Q: The target is an S1 motif domain-containing protein from Actinomycetes.

Target sequence: MNDYSWPEDGQRLGERSRLAWDATVAALSVGTPITGEVIGRQRFGVFIRIDAVPDAVGLAEITGMPHNAELPPMGTHVAGTVISHAEHNHQVRVRLDN

Starting minibinder sequence: MSRLLRRLLEIHERAARRARTRRDRRYVRAARRDLERAGPLAESDEELEQLARFQAWKAPDKYRLVEAAA

Structure prediction before any mutation:
């Protein structure tokens, strides 16, 4: 249903995202299309493991979605586009396709 | 807005004022903006604390500035 969950092993995931950050930015410039799996779901958005760059932490915020859109469930495979790089917490921001 | 969210936002602004570089100040304020967007959606202090913890895991050196300002 509409369960909310943090990504598993969040401390290790965060460490990987930080250590891989330069490579992630180089591989995932703004405008790059991505596919991935929803690995975390919170009221503010979904965390995505990006297929091409699995050490990255992707986030699709609900504020970037159409009005009344529902966040995809955990485990959903999604497609989208890189819209920015959150340098301060080593996170790739993504807008999901409809 | 919850009292905890208001307190967290205040701590982040204090940390930004104490930051010794423009880069650290910019990073702390970006984390504050994340809380401004996500924090009001939390339905409990526990959810808000989980959000803050996850942010800290992704940027432990920068989050240390926030903890020092608490």
């Amino acid at each position: 249903m509409n369960d909310y969950s943090w990504p598993e092993d969040g401390q290790r995931l965060g460490e990987r995202s930080r250590l891989a950050w330069d490579a992630t930015v180089a591989a995932l410039s703004v405008g790059t299309p991505i596919t991935g799996e929803v690995i975390g779901r919170q009221r503010f958005g979904v965390f995505i493991r990006i297929d091409a760059v699995p050490d990255a932490v992707g986030l699709a915020e609900i504020t970037g979605m159409p009005h009344n859109a529902e966040l995809p469930p955990m485990g959903t495979h999604v497609a989208g586009t890189v819209i920015s790089h959150a340098e301060h917490n080593h996170q790739v921001r993504v807008r999901l396709d409809n | 807005m919850s009292r905890l969210l208001r307190r967290l936002l205040e701590i982040h602004e204090r940390a930004a004022r104490r930051a010794r570089t423009r880069r650290d100040r910019r990073y702390v304020r970006a984390a504050r903006r994340d809380l401004e967007r996500a924090g009001p959606l939390a339905e409990s202090d526990e959810e808000l604390e989980q959000l803050a913890r996850f942010q800290a895991w992704k940027a432990p050196d920068k989050y240390r500035l926030v903890e020092a300002a608490a």

All structures and outcomes here are computed predictions, with no experimental measurement behind them.

With this binder as the template, what does F54M in helix 3 do?

A: It is predicted to destabilize the complex severely. Binder F54 rests against target W6, P7, G10 and F47, whereas the methionine variant has no reliable binding arrangement. A flat ring probably fits this aromatic patch better than a flexible chain.

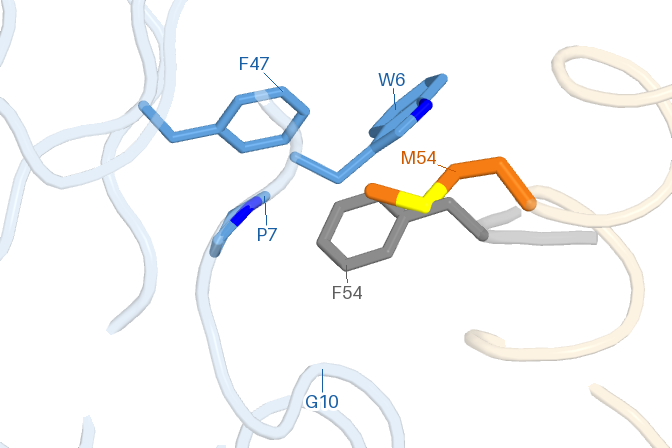
F54M is shown with the old side chain in gray, the new one in orange, and target W6, P7, G10 and F47 in blue. Here and below, any dashes link polar atoms that lie close in one sampled model; the description keeps to bonds found in a majority of the models.

Q: What about K58F, a turn further along?

A: A large reduction in affinity is expected. The lysine touches target N89 and hydrogen-bonds to Q91, with a backbone hydrogen bond to H90. The variant cannot be placed with certainty, so contacts do not explain why phenylalanine fares poorly in this template.

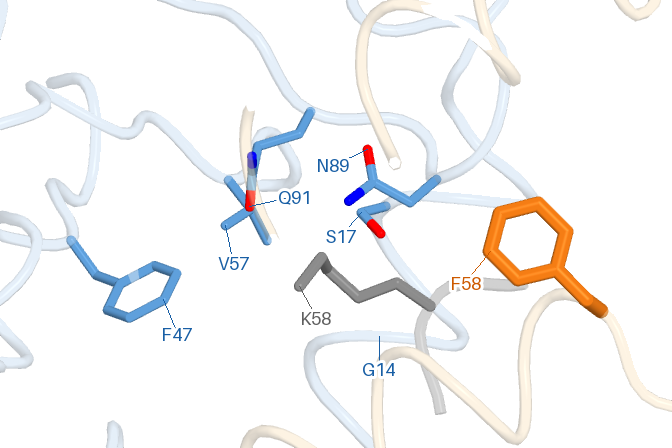
K58F is overlaid on the template's pose beside target G14, S17, F47, V57, N89 and Q91.

Q: How does L41P in helix 2 fare with F54V?

A: The pair is predicted to destabilize the complex greatly, leaving no dependable pose. In the template, L41 lies against target R43 and F44, and F54 covers the patch around target W6. Proline may disrupt the helix and valine may be too short, but their effects cannot be separated.

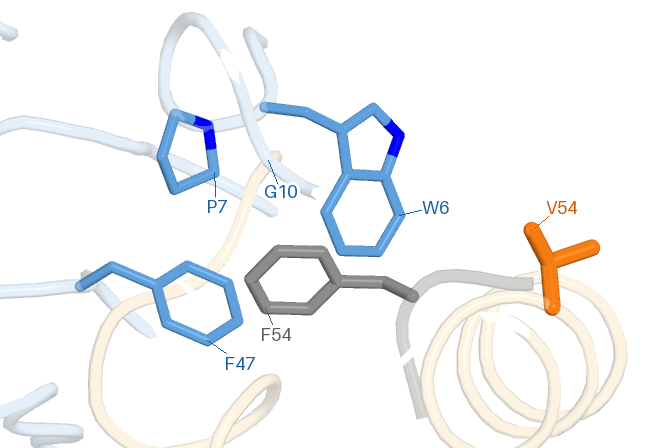
F54V is overlaid on the template's pose beside target W6, P7, G10 and F47.

Q: And L41A with the loop substitution E43N?

A: These are expected to reduce affinity sharply. Alanine shortens the side chain that meets target R43 and F44, while asparagine removes the charge behind binder E43's salt bridge to target R43. Either loss could explain why no convincing pose emerges.

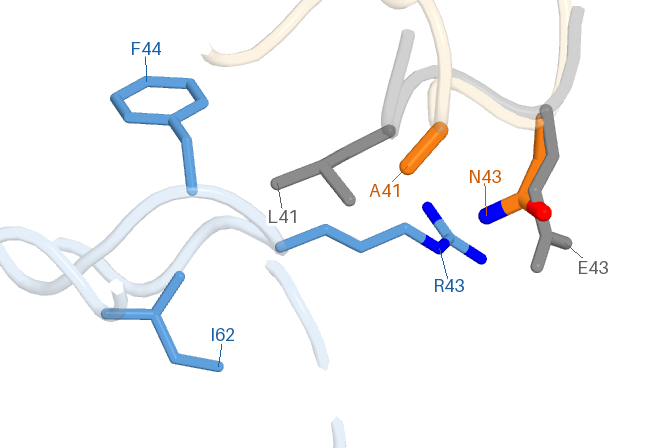
E43N and L41A are overlaid on the template's pose near target R43, F44 and I62.

Q: What happens with R37A in helix 2 and E47S in helix 3?

A: Strong destabilization is predicted, and the binder's placement becomes uncertain. Binder R37 forms a salt bridge with target E61, despite lying near target R93, and binder E47 pairs with target R43. Neutral replacements cannot keep those bridges, though which matters more is unresolved.

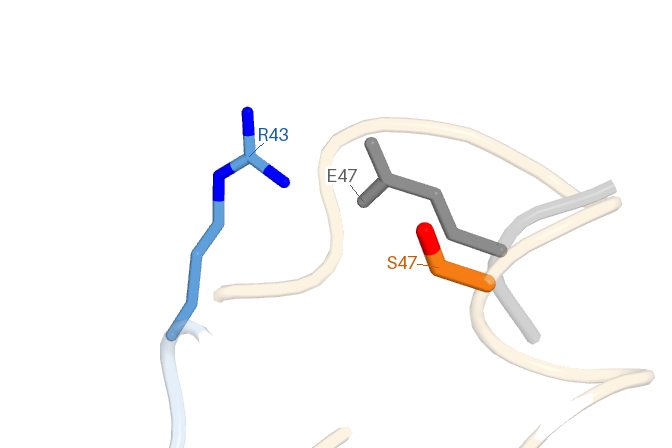
E47S is overlaid on the template's pose next to target R43.

Q: What about Y27L in helix 2 with Q50W in helix 3?

A: Affinity is expected to be much reduced, with no settled pose. Binder Y27 leans on target E87 and H88, and binder Q50 touches and hydrogen-bonds to target W6. Losing the ring or crowding W6 could each be responsible.

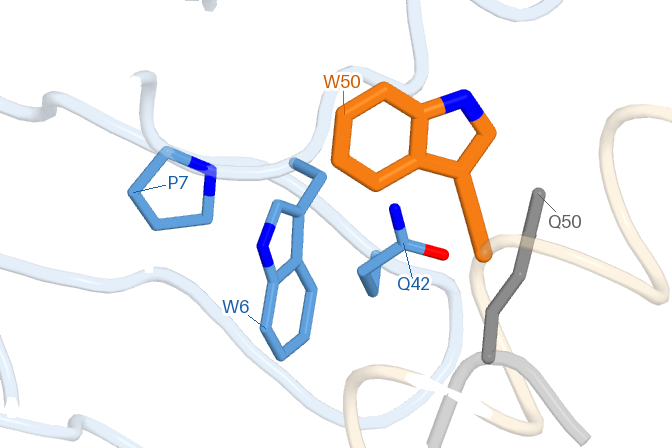
Q50W is shown with target W6, P7 and Q42.

Q: What does E43D do alone?

A: It is expected to reduce affinity greatly. The glutamate lies along target R43 and pairs with its charge, while the variant has no well-defined pose. Aspartate is equally negative but shorter, suggesting that reach matters.

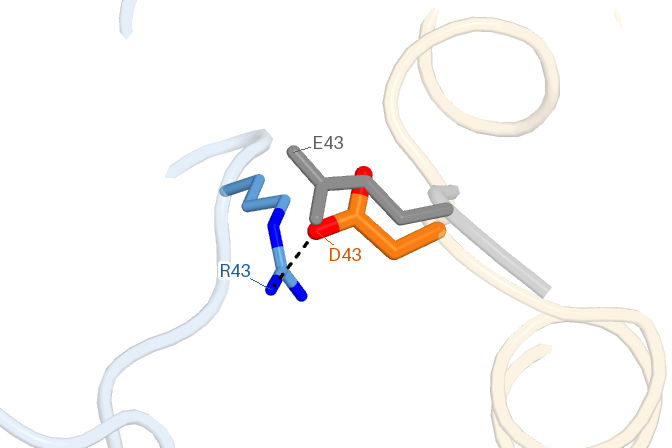
E43D is shown with target R43.

Q: And E47R?

A: This is predicted to destabilize the complex heavily. It replaces a salt-bridge partner of target R43 with a positive charge. Repulsion is plausible, although no trustworthy pose shows it. The starting binder remains the template.

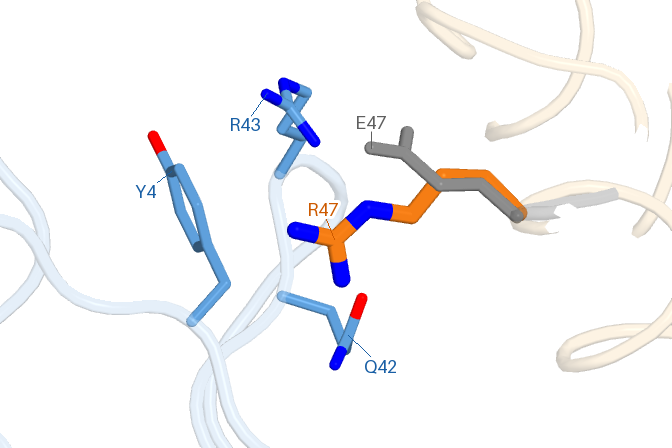
E47R is overlaid on the template's pose near target Y4, Q42 and R43.

Q: How does A31L in helix 2 fare with K58R?

A: The pair is predicted to stabilize the complex greatly, and both enter the template. Where alanine only grazes target H88, leucine packs against it, as binder D34 now does too. R58 keeps the contacts with target N89 and H90, exchanging the Q91 hydrogen bond for one to N89's backbone. This trial alone cannot divide the credit.

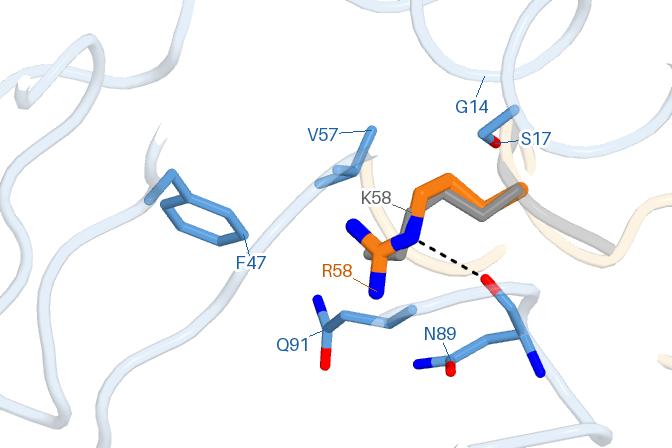
K58R is shown with target G14, S17, F47, V57, N89 and Q91.

Q: What if L31A restores the alanine?

A: A steep reduction in affinity is expected, so L31 stays. Target H88 loses its packing with binder L31 and D34, and target N89 loses binder Q55 and A59, although R58 gains contact with target Q91. Leucine's bulk apparently helps seat the binder against this loop.

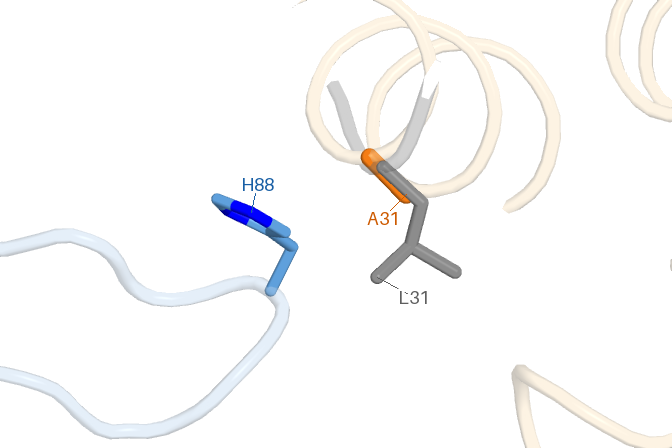
L31A is shown with target H88.

Q: What does R58F do?

A: It is expected to enhance affinity greatly and joins the template. The new residue gives up the hydrogen bond to target N89, keeps the backbone bond to H90, and nestles among L13, G14, S17, V57, N89 and Q91. Binder Q55 switches its hydrogen bond from target N89 to Q91. Only L31 distinguishes this design from the earlier K58F variant, so the ring's benefit seems to depend on that leucine.

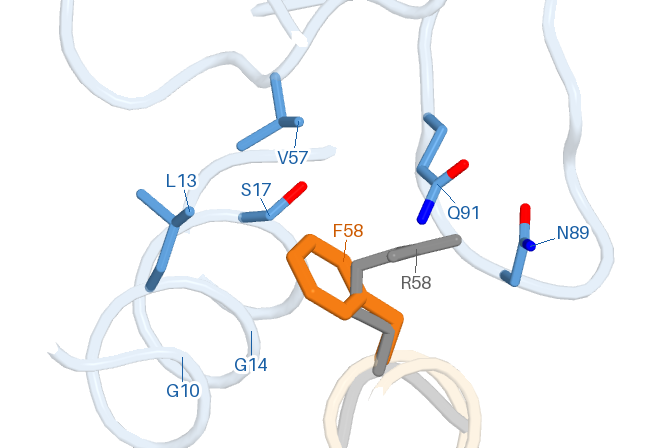
R58F is shown with target G10, L13, G14, S17, V57, N89 and Q91.

Q: And Y27F?

A: Predicted affinity is essentially unchanged, and the template keeps Y27. Either ring rests on target E87 and H88, so the hydroxyl appears dispensable.

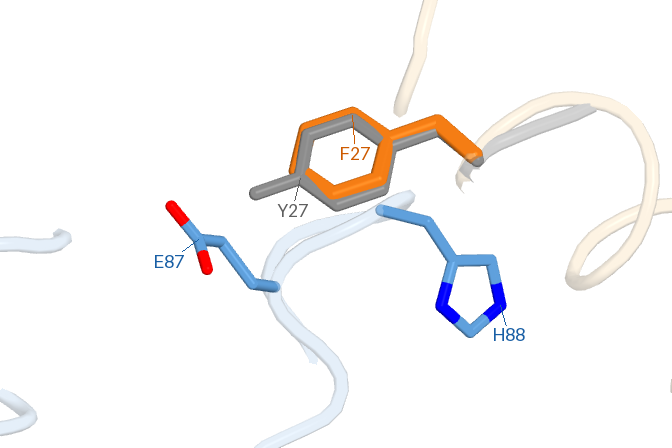
Y27F is shown with target E87 and H88.

Q: What about Y27N with F58Y?

A: Together they are predicted to destabilize the complex severely. N27 retains target H88 but loses E87, and Y58 loses target S17 and Q91. Binder Q55's hydrogen bond to Q91 also disappears. The smaller residue at 27, the added hydroxyl at 58, or both may be responsible.

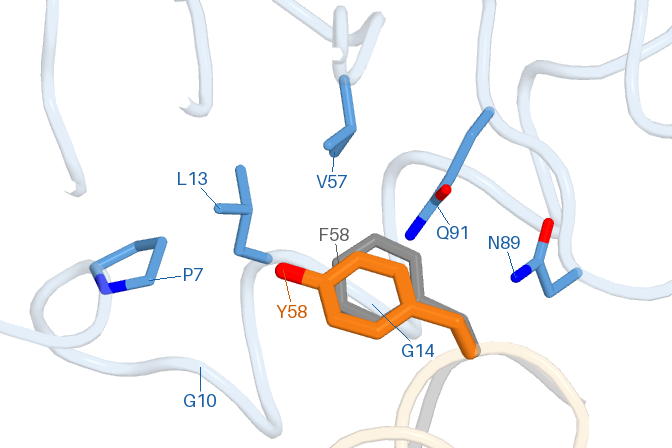
F58Y is shown with target P7, G10, L13, G14, V57, N89 and Q91.

Q: And Y27Q with F58L?

A: These are expected to reduce affinity drastically, and no credible pose remains. They remove the rings facing target E87 and H88 and the surface around target G14 and V57. Lost packing is a likely cause, but neither substitution is isolated.

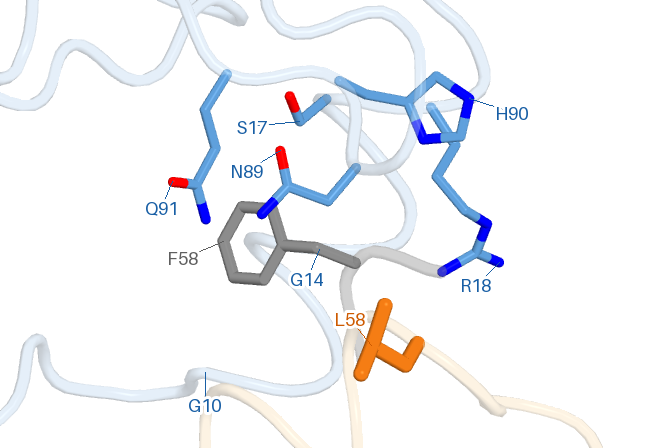
F58L is overlaid on the template's pose near target G10, G14, S17, R18, N89, H90 and Q91.

Q: How do L51M in helix 3 and P60L in helix 4 fare?

A: They are predicted to destabilize the complex. M51 still meets target W6 and F44, and L60 still meets target R18, while binder Q55 shifts from target Q91 to N89. These similar contacts do not clearly explain the loss.

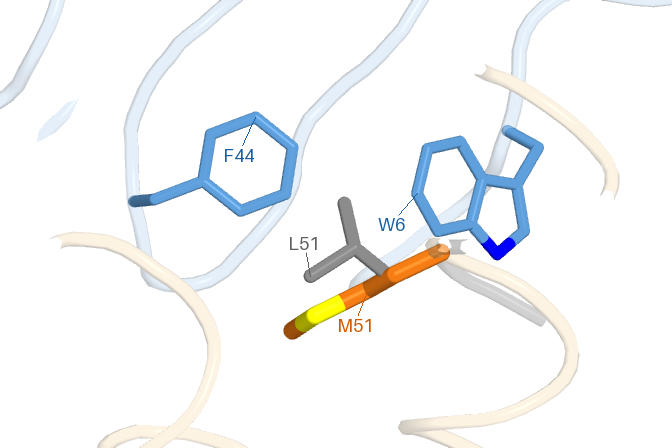
L51M is shown with target W6 and F44.

Q: What does L51Y do?

A: It is expected to enhance affinity and is carried forward. Tyrosine touches target W6 and F44, as leucine does, although binder D34 loses its hydrogen bond to target N89. A broad ring may suit these aromatic neighbors better.

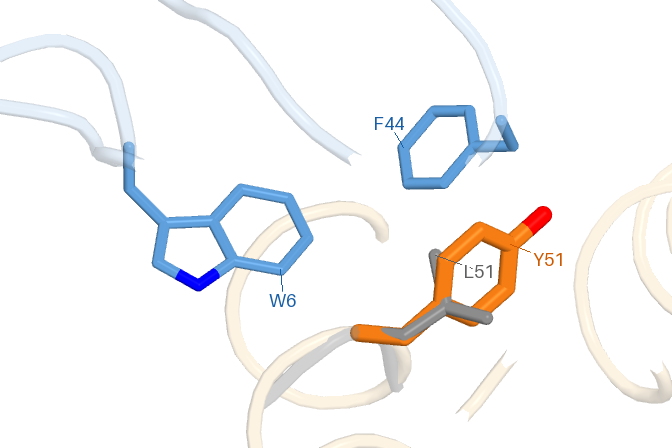
L51Y is shown with target W6 and F44.

Q: What about Q55Y with F58A, both in helix 3?

A: Major destabilization is predicted. Y55 trades the hydrogen bond to target Q91 for contact with F44 and L59, a hydrogen bond to E61 and a backbone bond to N89. A58 reaches only target G14 and H90, and binder W57 and P60 lose target R18. The gains apparently cannot offset the losses.

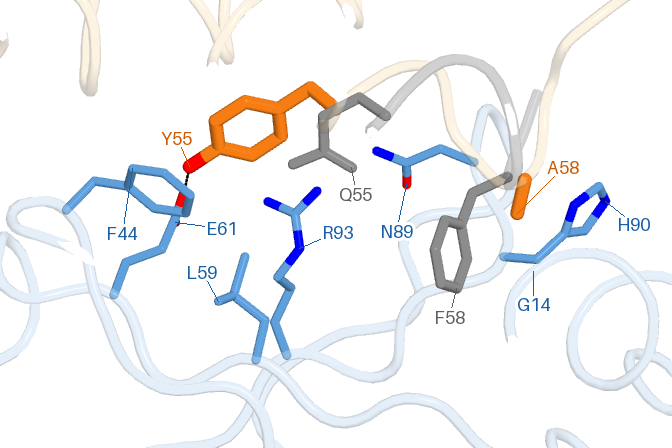
F58A and Q55Y are shown with target G14, F44, L59, E61, N89, H90 and R93.

Q: And F58M?

A: Expected affinity stays about level, so F58 remains. Methionine loses target L13 and S17 but keeps G14, V57, N89, Q91 and the backbone bond to H90. A long nonpolar chain seems sufficient in this template.

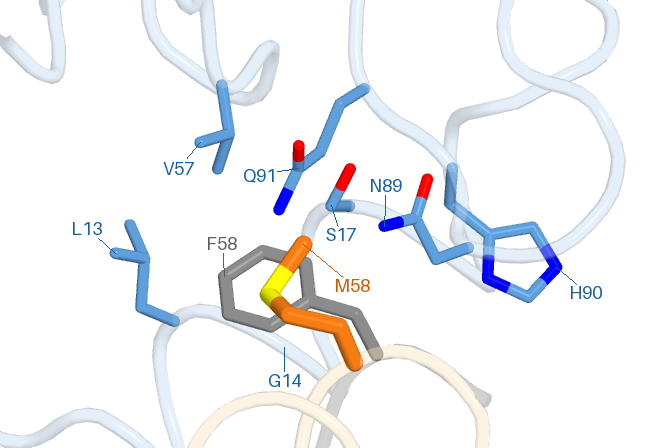
F58M is shown with target L13, G14, S17, V57, N89, H90 and Q91.

Q: Which design is best overall?

A: The one carrying A31L, L51Y and K58F, which together are expected to enhance affinity greatly over the start.

Its sequence: MSRLLRRLLEIHERAARRARTRRDRRYVRALRRDLERAGPLAESDEELEQYARFQAWFAPDKYRLVEAAA

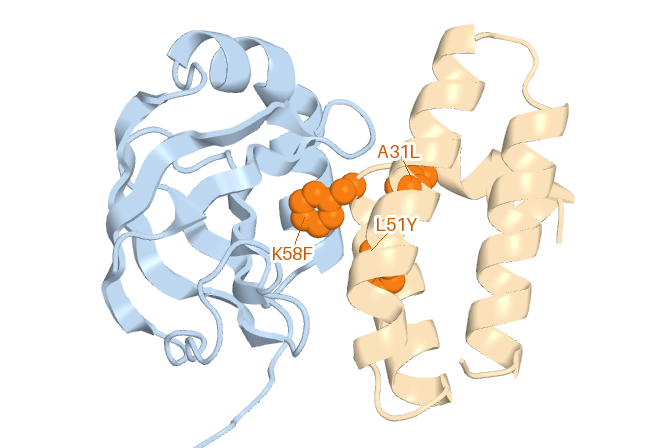
The final complex shows the target in pale blue and the binder in pale orange, with A31L, L51Y and K58F as orange spheres.

Q: What does this target want from a binder?

A: The predictions favor nonpolar packing flanked by salt bridges. In binder helix 3, they favor Y51 and F54 against the target's aromatic surface around W6, and phenylalanine or methionine at 58 near target G14 and V57. In helix 2, they favor leucine at 31 against target H88, with either tyrosine or phenylalanine at 27. Glutamates at binder 43 and 47 suit target R43.

They disfavor methionine at 54, a shorter acid at 43, arginine at 47, and alanine at 31, whether 58 is arginine or phenylalanine. Binder R37, L41, Q50, Q55 and P60 also seem worth keeping, though that evidence comes only from paired substitutions.